The starting design was a 118-residue nanobody with no reliably predicted position on its target, mitochondrial cytochrome c oxidase subunit 5A from Caenorhabditis elegans. All structures and outcomes here were computed, and none was tested experimentally.

Target sequence: GHGDDIMEKWPADKFDNHFINYLNRPEIDGWEVRKALSELHDYDVIPDPKVVEAALRACRRVNDFALAVRFLEAIKIKCGAQKNRDTVYAYIVKQVEPVLKELGIDTPEQLGYGEPEFFVPEPEYWWEKKWYKDYGYDKHPNIQI

Starting nanobody: ELQLVESGGGLVQAGGSLTVSCAASGFSFIIYNMGWSRQAPGKERELVAYISFSGKIEYEDTVKGRFTISRDNAKNTLYLQMNSLKPEDTAMYYCARLLGPDQPHPYWGQGTQVTVSG

Modelled complex:
């Protein structure tokens, strides 16, 4: 697998910097942002706050606020159970809160998505929800099965 | 600066138990997947235990039922409790920050030696 070679050969700081450098290009377009975020979510990791900041700024640069909100929702869902959302996801949101304020981006919680209607209980059917499939998570077998 | 410092290794008799630990610093421990790898002399490194940021745990078949991985996110510490140790478990044990259970990373830290006699 070609993505597997990148993971095997890169220390963690190079992984983060790869996405940060790509997302920070001033000429980046909407297709490139969506591709980068899709590739990021294909890995079984929570993005570092610095990567999340770069992603949010790229979404603003291409004027795609919906993508920024969906990116945060994907991170929240990747965290899985409520205890991890209260710790891991909350940590991420807290770290990028100044960026969200600067860019005028509301969190899913501020938009009324604090209790996701499409979240299913821990049995197995997450990957069949439309918005979950729109992020490509049904094709990533390590995400909260 | 990212640091992973393993400790707790030593000499133990076959059938015995030992716990190794890994103190992590320089990164946001709670968002990362972690694991333990080992390398015996003349052999390739192998991942023996994995714990995701969300608490999902996986073990290599040869240690399943004998080893228990855990994490303490408040203390930024990763643990491996090893029971029913065998001479084949003799290796240098490394703590690792991982991107996934099937996607090994270079392991970081000096490691801690576990030697099982008898």
């Amino acid at each position: 697998g070609h993505g597997d070679d990148i993971m095997e050969k890169w220390p963690a700081d190079k992984f983060d910097n790869h996405f940060i450098n790509y997302l920070n290009r001033p000429e980046i377009d909407g297709w490139e942002v969506r591709k980068a975020l899709s590739e990021l979510h294909d890995y079984d990791v929570i993005p570092d706050p610095k990567v999340v900041e770069a992603a949010l700024r790229a979404c603003r640069r291409v004027n795609d606020f919906a993508l920024a909100v969906r990116f945060l929702e994907a991170i929240k869902i990747k965290c899985g159970a409520q205890k991890n959302r209260d710790t891991v996801y909350a940590y991420i949101v807290k770290q990028v809160e100044p960026v969200l304020k600067e860019l005028g981006i509301d969190t899913p919680e501020q938009l009324g998505y604090g209790e996701p209607e499409f979240f299913v209980p821990e049995p197995e059917y997450w990957w069949e929800k439309k918005w979950y499939k729109d992020y490509g998570y049904d094709k990533h077998p390590n995400i909260q099965i | 600066e990212l640091q992973l410092v393993e400790s707790g290794g030593g000499l133990v008799q076959a059938g015995g138990s030992l716990t190794v630990s890994c103190a992590a610093s320089g990164f946001s421990f709670i968002i990362y997947n972690m694991g333990w790898s080992r390398q015996a002399p003349g052999k390739e490194r192998e991942l023996v235990a994995y714990i995701s940021f969300s608490g999902k745990i996986e073990y290599e078949d040869t240690v399943k039922g004998r080893f228990t991985i855990s994490r303490d996110n408040a203390k930024n510490t990763l643990y491996l409790q090893m029971n029913s140790l065998k001479p084949e478990d003799t290796a240098m044990y490394y703590c690792a920050r991982l991107l996934g259970p099937d996607q090994p990373h270079p392991y970081w830290g000096q490691g801690t030696q576990v030697t099982v006699s008898g």

Numbering runs sequentially along each chain, without an antibody scheme. Residues belong to the nanobody unless called the target's, and CDR1 to CDR3 are its binding loops. Each candidate was built on the parent, the best design up to that point.

## Candidate 1

The change p.Pro104His replaced a rigid CDR3 proline whose contacts were unknown. Predicted affinity was lower. The nanobody still had no dependable placement to explain the result, and the parent was kept.

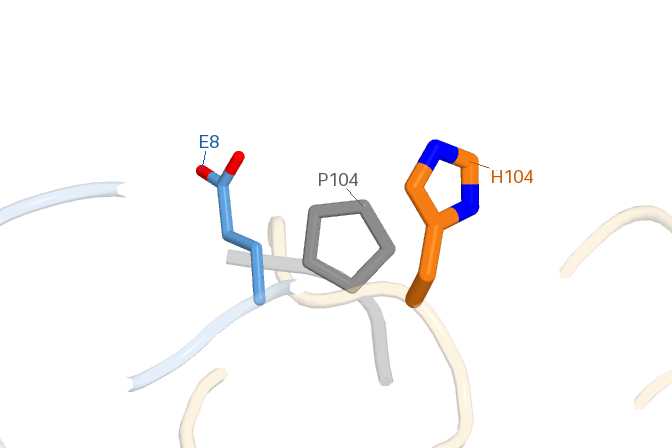
The change p.Pro104His near target Glu8, with the old side chain gray, the new one orange and the target blue. Only one of the repeated predictions is pictured each time, with dashes for its possible hydrogen bonds; some don't hold up in repeat predictions, and the text doesn't count them.

## Candidate 2

With p.Ile31Lys + p.Ser54Arg + p.Arg97Glu, CDR1 and CDR2 gained positive charges and a CDR3 charge was reversed, all at sites without known partners. The candidate came out behind in the prediction. Its position remained uncertain, so no particular charge could be blamed.

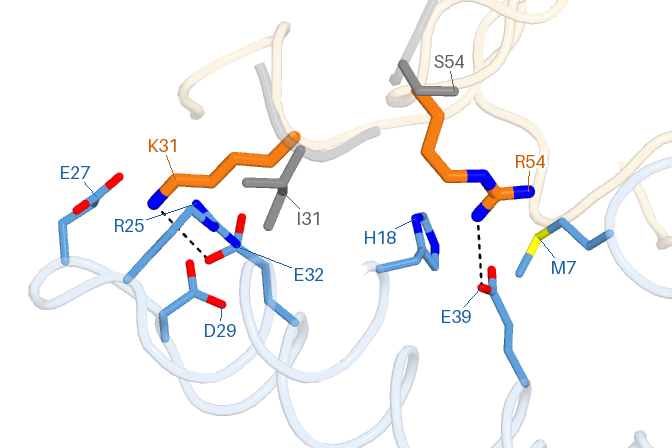
The changes p.Ile31Lys + p.Ser54Arg with target Glu27, Asp29 and Glu32.

## Candidate 3

Next, p.Ile31Ala + p.Asn33Val + p.Leu99Trp trimmed one CDR1 side chain, made another nonpolar and enlarged a CDR3 leucine. The predicted effect was negative. Neither version settled on the target clearly enough to show why.

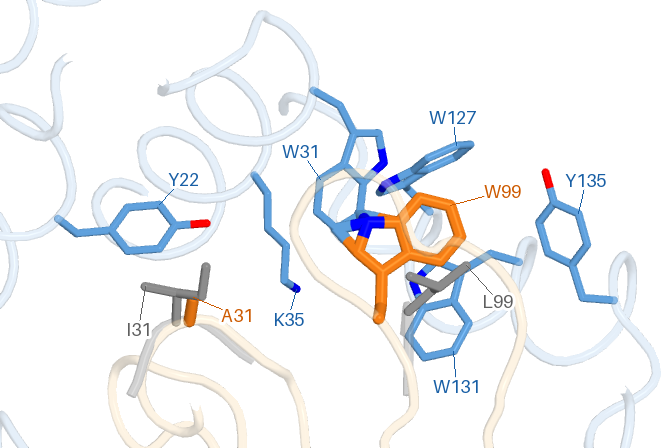
The changes p.Ile31Ala + p.Leu99Trp with target Trp31, Trp127 and Trp131.

## Candidate 4

The same leucine became smaller and more polar through p.Leu99Thr. This nanobody was predicted to bind more weakly, again without interpretable contacts.

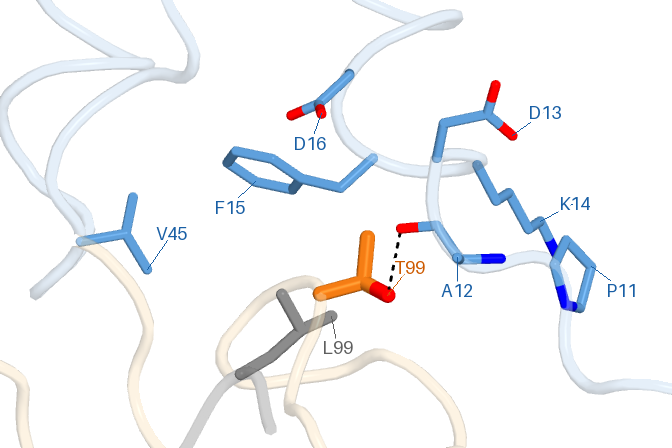
The change p.Leu99Thr with target Ala12, Phe15 and Val45.

## Candidate 5

In p.Ile31Tyr + p.Phe53Lys + p.Arg97Tyr + p.Gln103Trp, aromatic rings and charge were redistributed across the three loops. Predicted affinity fell. No trustworthy arrangement emerged, and the starting design remained the parent.

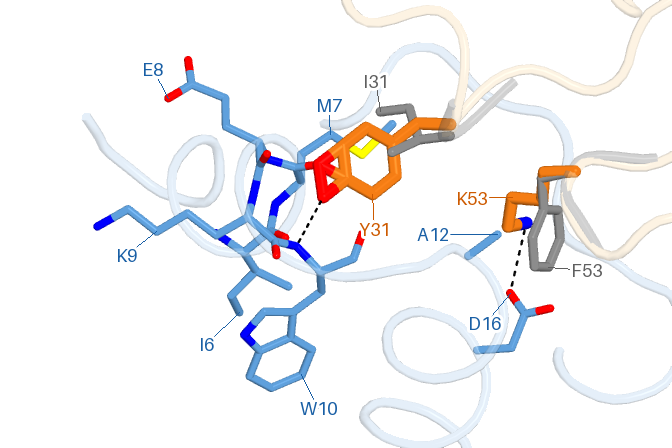
The changes p.Ile31Tyr + p.Phe53Lys with target Glu8, Trp10 and Asp16.

## Candidate 6

The changes p.Pro104Glu + p.His105Tyr + p.Pro106Ala rewrote a CDR3 stretch with no assignable contacts. The candidate came out slightly ahead in the prediction and became the parent. It now had a defined position, with Tyr105 against target Phe15, while Glu104 and Ala106 found no consistent partners. Aromatic packing or a loop freed of its prolines may have helped, but the effects were not separated.

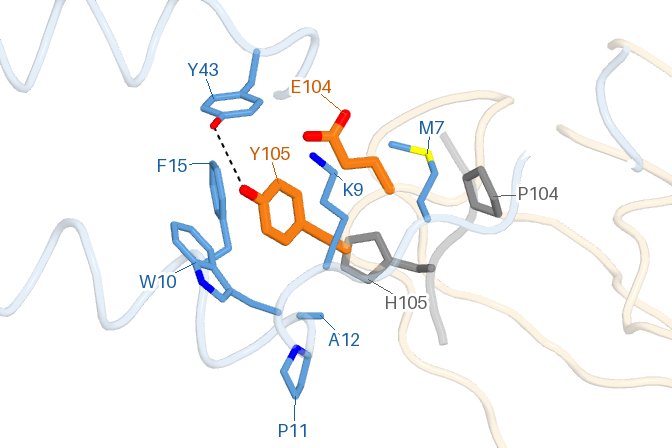
The changes p.Pro104Glu + p.His105Tyr with target Trp10, Phe15 and Tyr43.

## Candidate 7

In CDR1, p.Ile30Leu moved the branch point of a side chain resting on target Tyr91. Predicted affinity was essentially unchanged, and the parent stayed. The nanobody shifted, bringing Leu30 onto target Thr87 and Val88 and Arg97 and Tyr107 onto target Ala12, while Ile31 left target Asp48. Gains and losses apparently balanced.

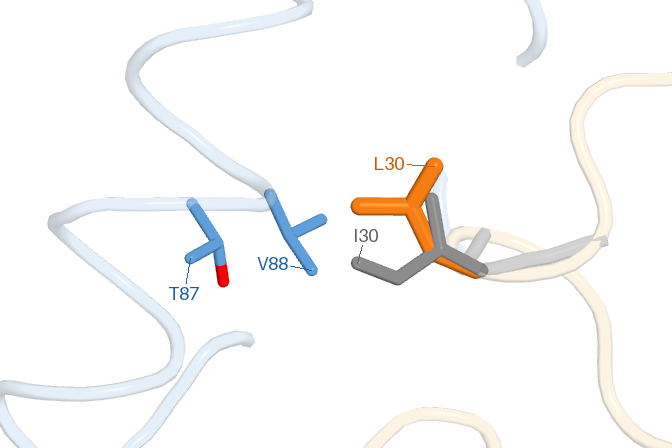
The change p.Ile30Leu with target Thr87 and Val88.

## Candidate 8

The pair p.Ile30Leu + p.Tyr105Phe altered residues touching target Tyr91 and Phe15, respectively. The predicted effect was slightly negative, and the placement became uncertain again. Since Leu30 alone had been neutral, suspicion fell on the missing tyrosine hydroxyl, although it had shown no hydrogen bond to the target.

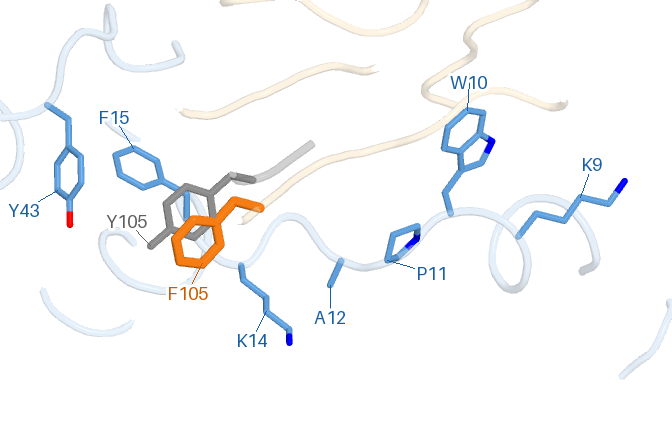
The change p.Tyr105Phe with target Lys14, Phe15 and Tyr43.

## Candidate 9

In CDR2, p.Phe53Trp enlarged a ring lying against target Ile46, Cys79 and Val88. The modelled interface improved, and the change was carried forward. Trp53 kept those neighbours and reached target Lys78 and Asn84. As the nanobody shifted, Leu2 and Tyr107 met target Ala12, and Arg97 hydrogen-bonded to that residue's backbone. The broader indole probably bridged the target's loop and neighbouring helical surface better.

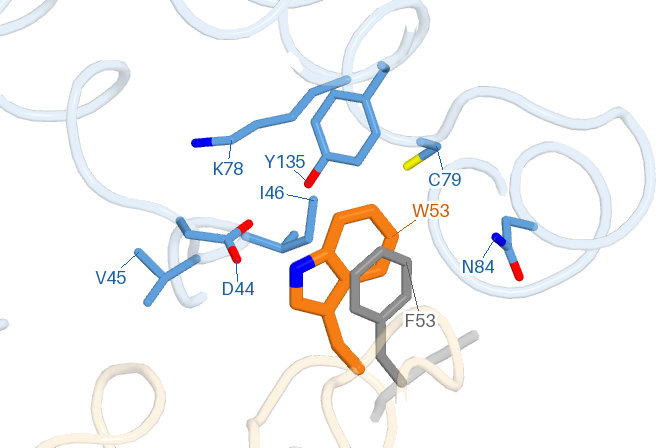
The change p.Phe53Trp with target Ile46, Lys78, Cys79 and Asn84.

## Candidate 10

The changes p.Leu98Met + p.Leu99Val replaced adjacent CDR3 leucines. Leu98 had no regular partner, whereas Leu99 sat on target Phe15, Tyr43 and Val45. The candidate was predicted to bind more tightly, and both changes were kept. Val99 covered the same patch, Met98 stayed unengaged, and Trp53 gained a hydrogen bond to target Asp44. Compact valine may have allowed closer seating, though methionine could also have contributed.

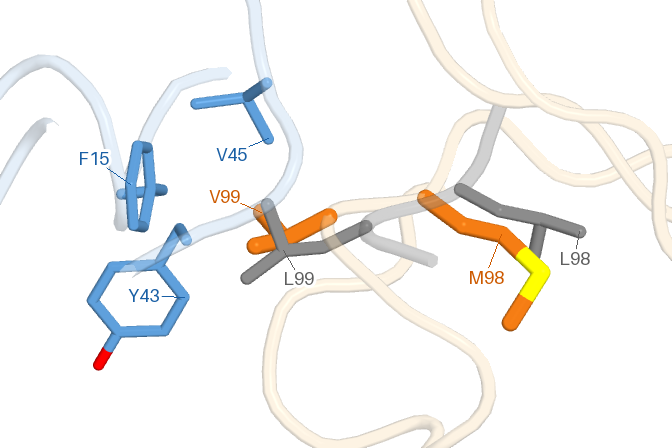
The changes p.Leu98Met + p.Leu99Val with target Phe15, Tyr43 and Val45.

## Candidate 11

The reversion p.Trp53Phe replaced the ring that hydrogen-bonded to target Asp44 and touched target Val45, Ile46, Lys78, Cys79 and Asn84. The modelled interface deteriorated. Phe53 retained only target Val45, Ile46 and Lys78, and new contacts elsewhere did not compensate. Tryptophan's size and its ring NH, a donor that phenylalanine lacks, both seemed to matter.

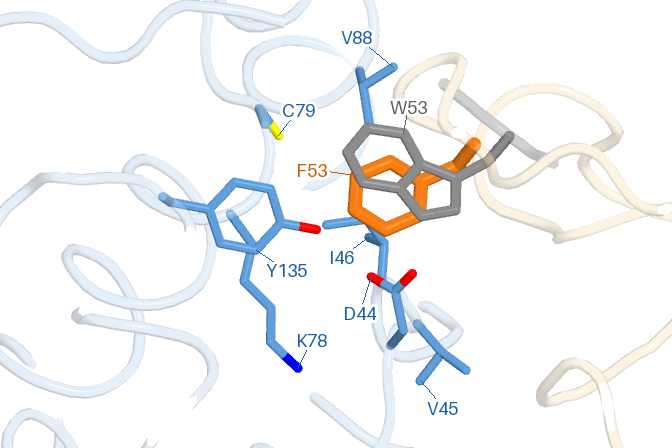
The change p.Trp53Phe with target Asp44, Ile46 and Lys78.

## Candidate 12

In CDR1, p.Ser28Ala removed the hydroxyl from a serine that touched and hydrogen-bonded to target Tyr91. Predicted affinity was higher, making this the parent. Ala28 still lay against that tyrosine, while Ile31 lost contact with target Asp48. The hydrogen bond may have been worth little in competition with water, leaving a methyl group better suited to the ring.

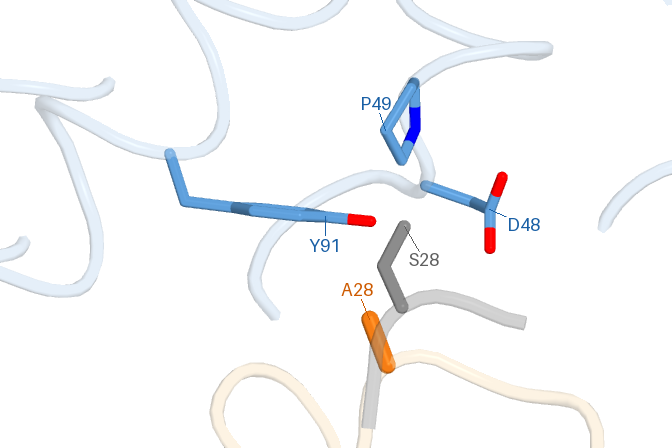
The change p.Ser28Ala with target Asp48, Pro49 and Tyr91.

## Candidate 13

Together, p.Trp53Phe + p.Val99Leu reverted the residue bonded to target Asp44 and the one on target Phe15, Tyr43 and Val45. The candidate came out far behind in the prediction. Leu99 held the same patch, but the hydrogen bond from position 53 disappeared, as did Lys56's salt bridge to target Asp44 and Arg97's bond to target Ala12. The drop exceeded that for Phe53 alone on the previous parent, suggesting that the longer leucine added a cost.

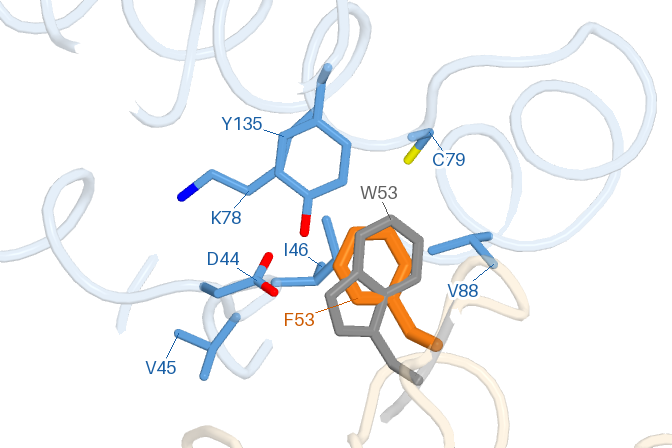
The change p.Trp53Phe with target Asp44, Val45 and Cys79.

## Candidate 14

The set p.Phe29Ile + p.Trp53Phe + p.Gly100Ser + p.Tyr105Asn spanned all three loops. Phe29 and Gly100 had no lasting contacts, Trp53 bonded to target Asp44, and Tyr105 lay on target Lys14 and Phe15. Predicted affinity was much lower, and the nanobody could no longer be placed reliably. Losing tryptophan probably contributed, but the other changes' shares were unknown.

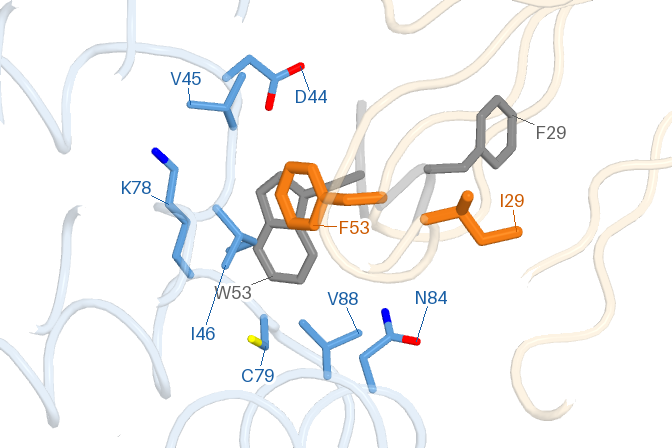
The changes p.Phe29Ile + p.Trp53Phe with target Asp44, Ile46 and Val88.

## Candidate 15

At the end of CDR3, p.Tyr107Asp exchanged a ring touching target Ala12 for an acid. The predicted effect was roughly neutral, so the parent stood. Asp107 kept that contact and hydrogen-bonded to the alanine's backbone, while Arg97 lost its equivalent bond. This trade, with possible repulsion from nearby target Asp13, may have offset new loop contacts with target Trp10 and Pro11.

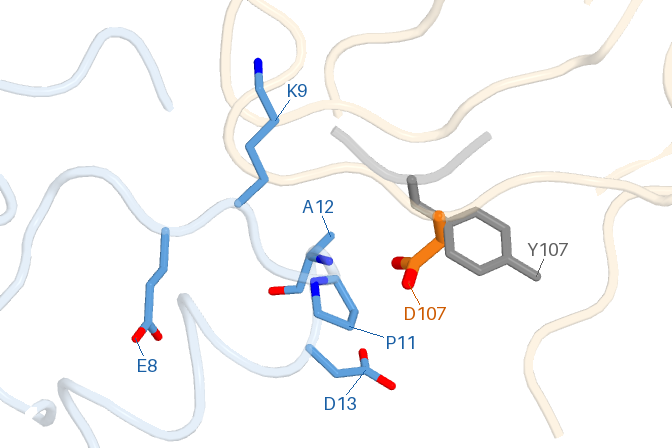
The change p.Tyr107Asp with target Pro11, Ala12 and Asp13.

## Candidate 16

The next set was p.Ile30Leu + p.Glu58Lys + p.Asp102Thr + p.Tyr105Asn. Ile30 had touched target Val88, Tyr105 had touched target Lys14 and Phe15, and neither acid had a stable partner. The candidate came out ahead in the prediction, and all four changes were kept.

In the shifted complex, Leu30 met target Val88 and Tyr91, Thr102 and Asn105 only grazed the target, and Lys58 remained unpaired. Val99 traded target Tyr43 for target Glu8 and Ala12, and Gly100 formed a backbone-to-backbone hydrogen bond with target Glu8. Shedding negative charge may have suited this acidic surface, but no single change could be credited.

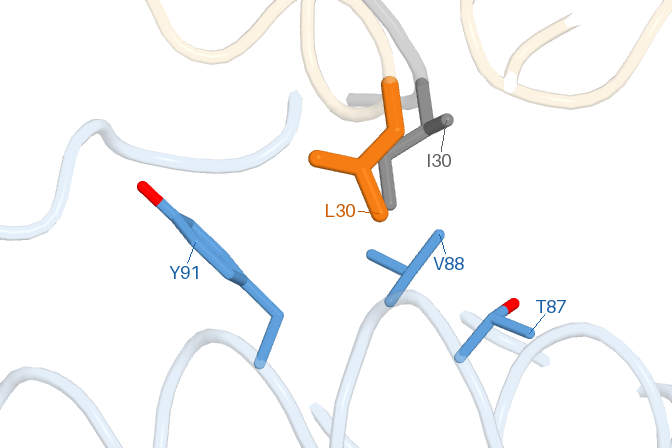
The change p.Ile30Leu with target Thr87, Val88 and Tyr91.

## Candidate 17

In CDR3, p.Glu104Gly removed a side chain lying against target Lys9. The predicted effect was positive, and glycine was carried forward. Gly104 merely brushed that lysine, and Val99 left target Ala12. The contacts did not explain the gain; backbone freedom or reduced negative charge might.

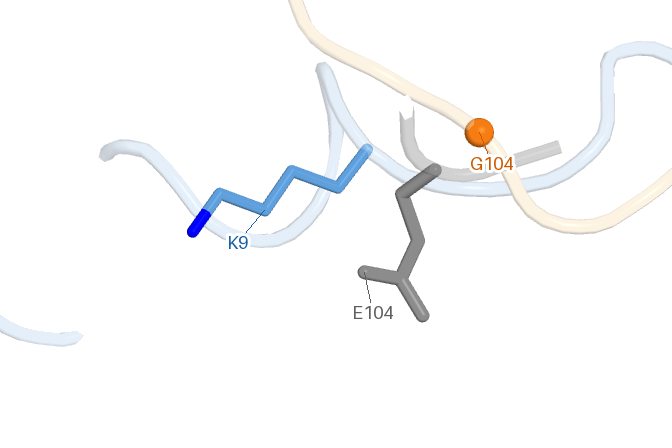
The change p.Glu104Gly with target Lys9.

## Candidate 18

With p.Leu30Phe + p.Trp53Phe + p.Gln103Leu + p.Gly104Ala, each loop changed again. Leu30 had rested on target Thr87 and Val88, Trp53 had bonded to target Asp44, and the other two had skimmed target Lys9. The modelled interface deteriorated sharply. The nanobody moved, with Phe30 adding target Tyr91 and Ala104's backbone bonding to target Trp10. However, Phe53 kept only target Ile46 and Cys79, and Tyr32 lost its hydrogen bond to target Asp16. Those losses probably outweighed the additions.

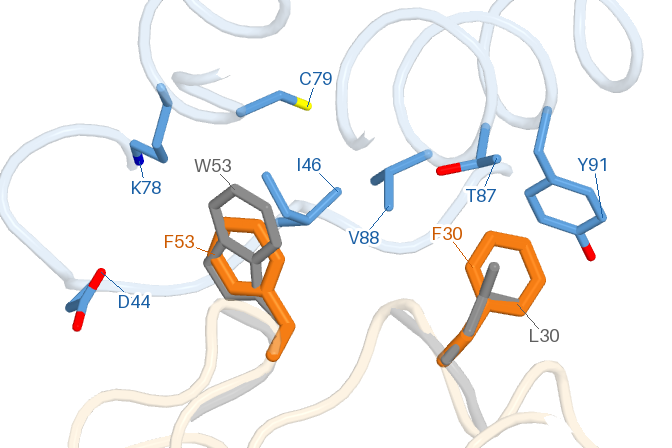
The changes p.Leu30Phe + p.Trp53Phe with target Ile46, Cys79, Val88 and Tyr91.

## Candidate 19

The change p.Ala28Ile enlarged the CDR1 residue beside target Tyr91. The nanobody was predicted to bind more weakly, and alanine stayed. Ile28 also reached target Pro49, but Ile31 lost target Tyr91 and Trp53 traded target Asn84 for target Gln82. The extra bulk may have nudged the loops out of place.

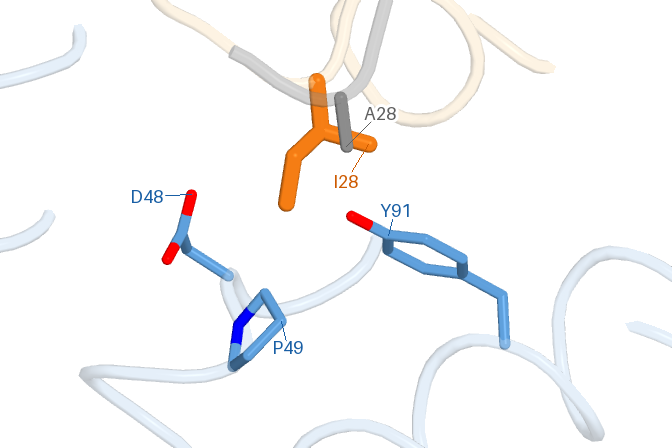
The change p.Ala28Ile with target Asp48, Pro49 and Tyr91.

## The resulting design

Candidate 17 was the best overall, far ahead of the start in the prediction and with a confidently modelled interface. It carried p.Ser28Ala + p.Ile30Leu + p.Phe53Trp + p.Glu58Lys + p.Leu98Met + p.Leu99Val + p.Asp102Thr + p.Pro104Gly + p.His105Asn + p.Pro106Ala.

Final nanobody: ELQLVESGGGLVQAGGSLTVSCAASGFAFLIYNMGWSRQAPGKERELVAYISWSGKIKYEDTVKGRFTISRDNAKNTLYLQMNSLKPEDTAMYYCARMVGPTQGNAYWGQGTQVTVSG

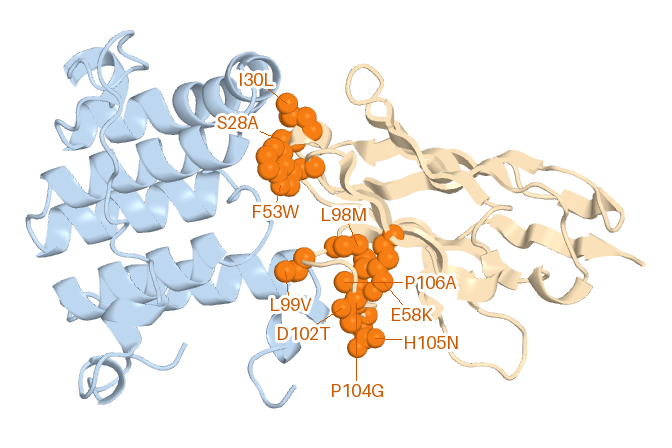
The final complex, with the target pale blue, the nanobody pale orange and side chains that differ from the start as orange spheres.

## What the predictions favored

The clearest preference was for tryptophan at position 53, covering target Val45, Ile46, Lys78, Cys79 and Asn84 while hydrogen-bonding to target Asp44. That aspartate also took a salt bridge from Lys56 and, on its backbone, a hydrogen bond from Asn33.

In CDR1, the predictions favored a small nonpolar residue at 28 against target Tyr91. Nearby, aliphatic Leu30 and Ile31 covered target Ile46, Thr87, Val88 and Tyr91, and Tyr32 hydrogen-bonded to target Asp16 and Asp48. In CDR3, they favored glycine at 104 and, on evidence from combined changes, compact Val99 against target Glu8 and Phe15 within a less acidic loop. Arg97 and Thr102 added contacts with target Ala12 and Lys9.

The predictions argued against phenylalanine at 53, bulky isoleucine at 28 and probably leucine at 99. Extra contacts tended not to pay when they came at the expense of those made by Trp53 and CDR1.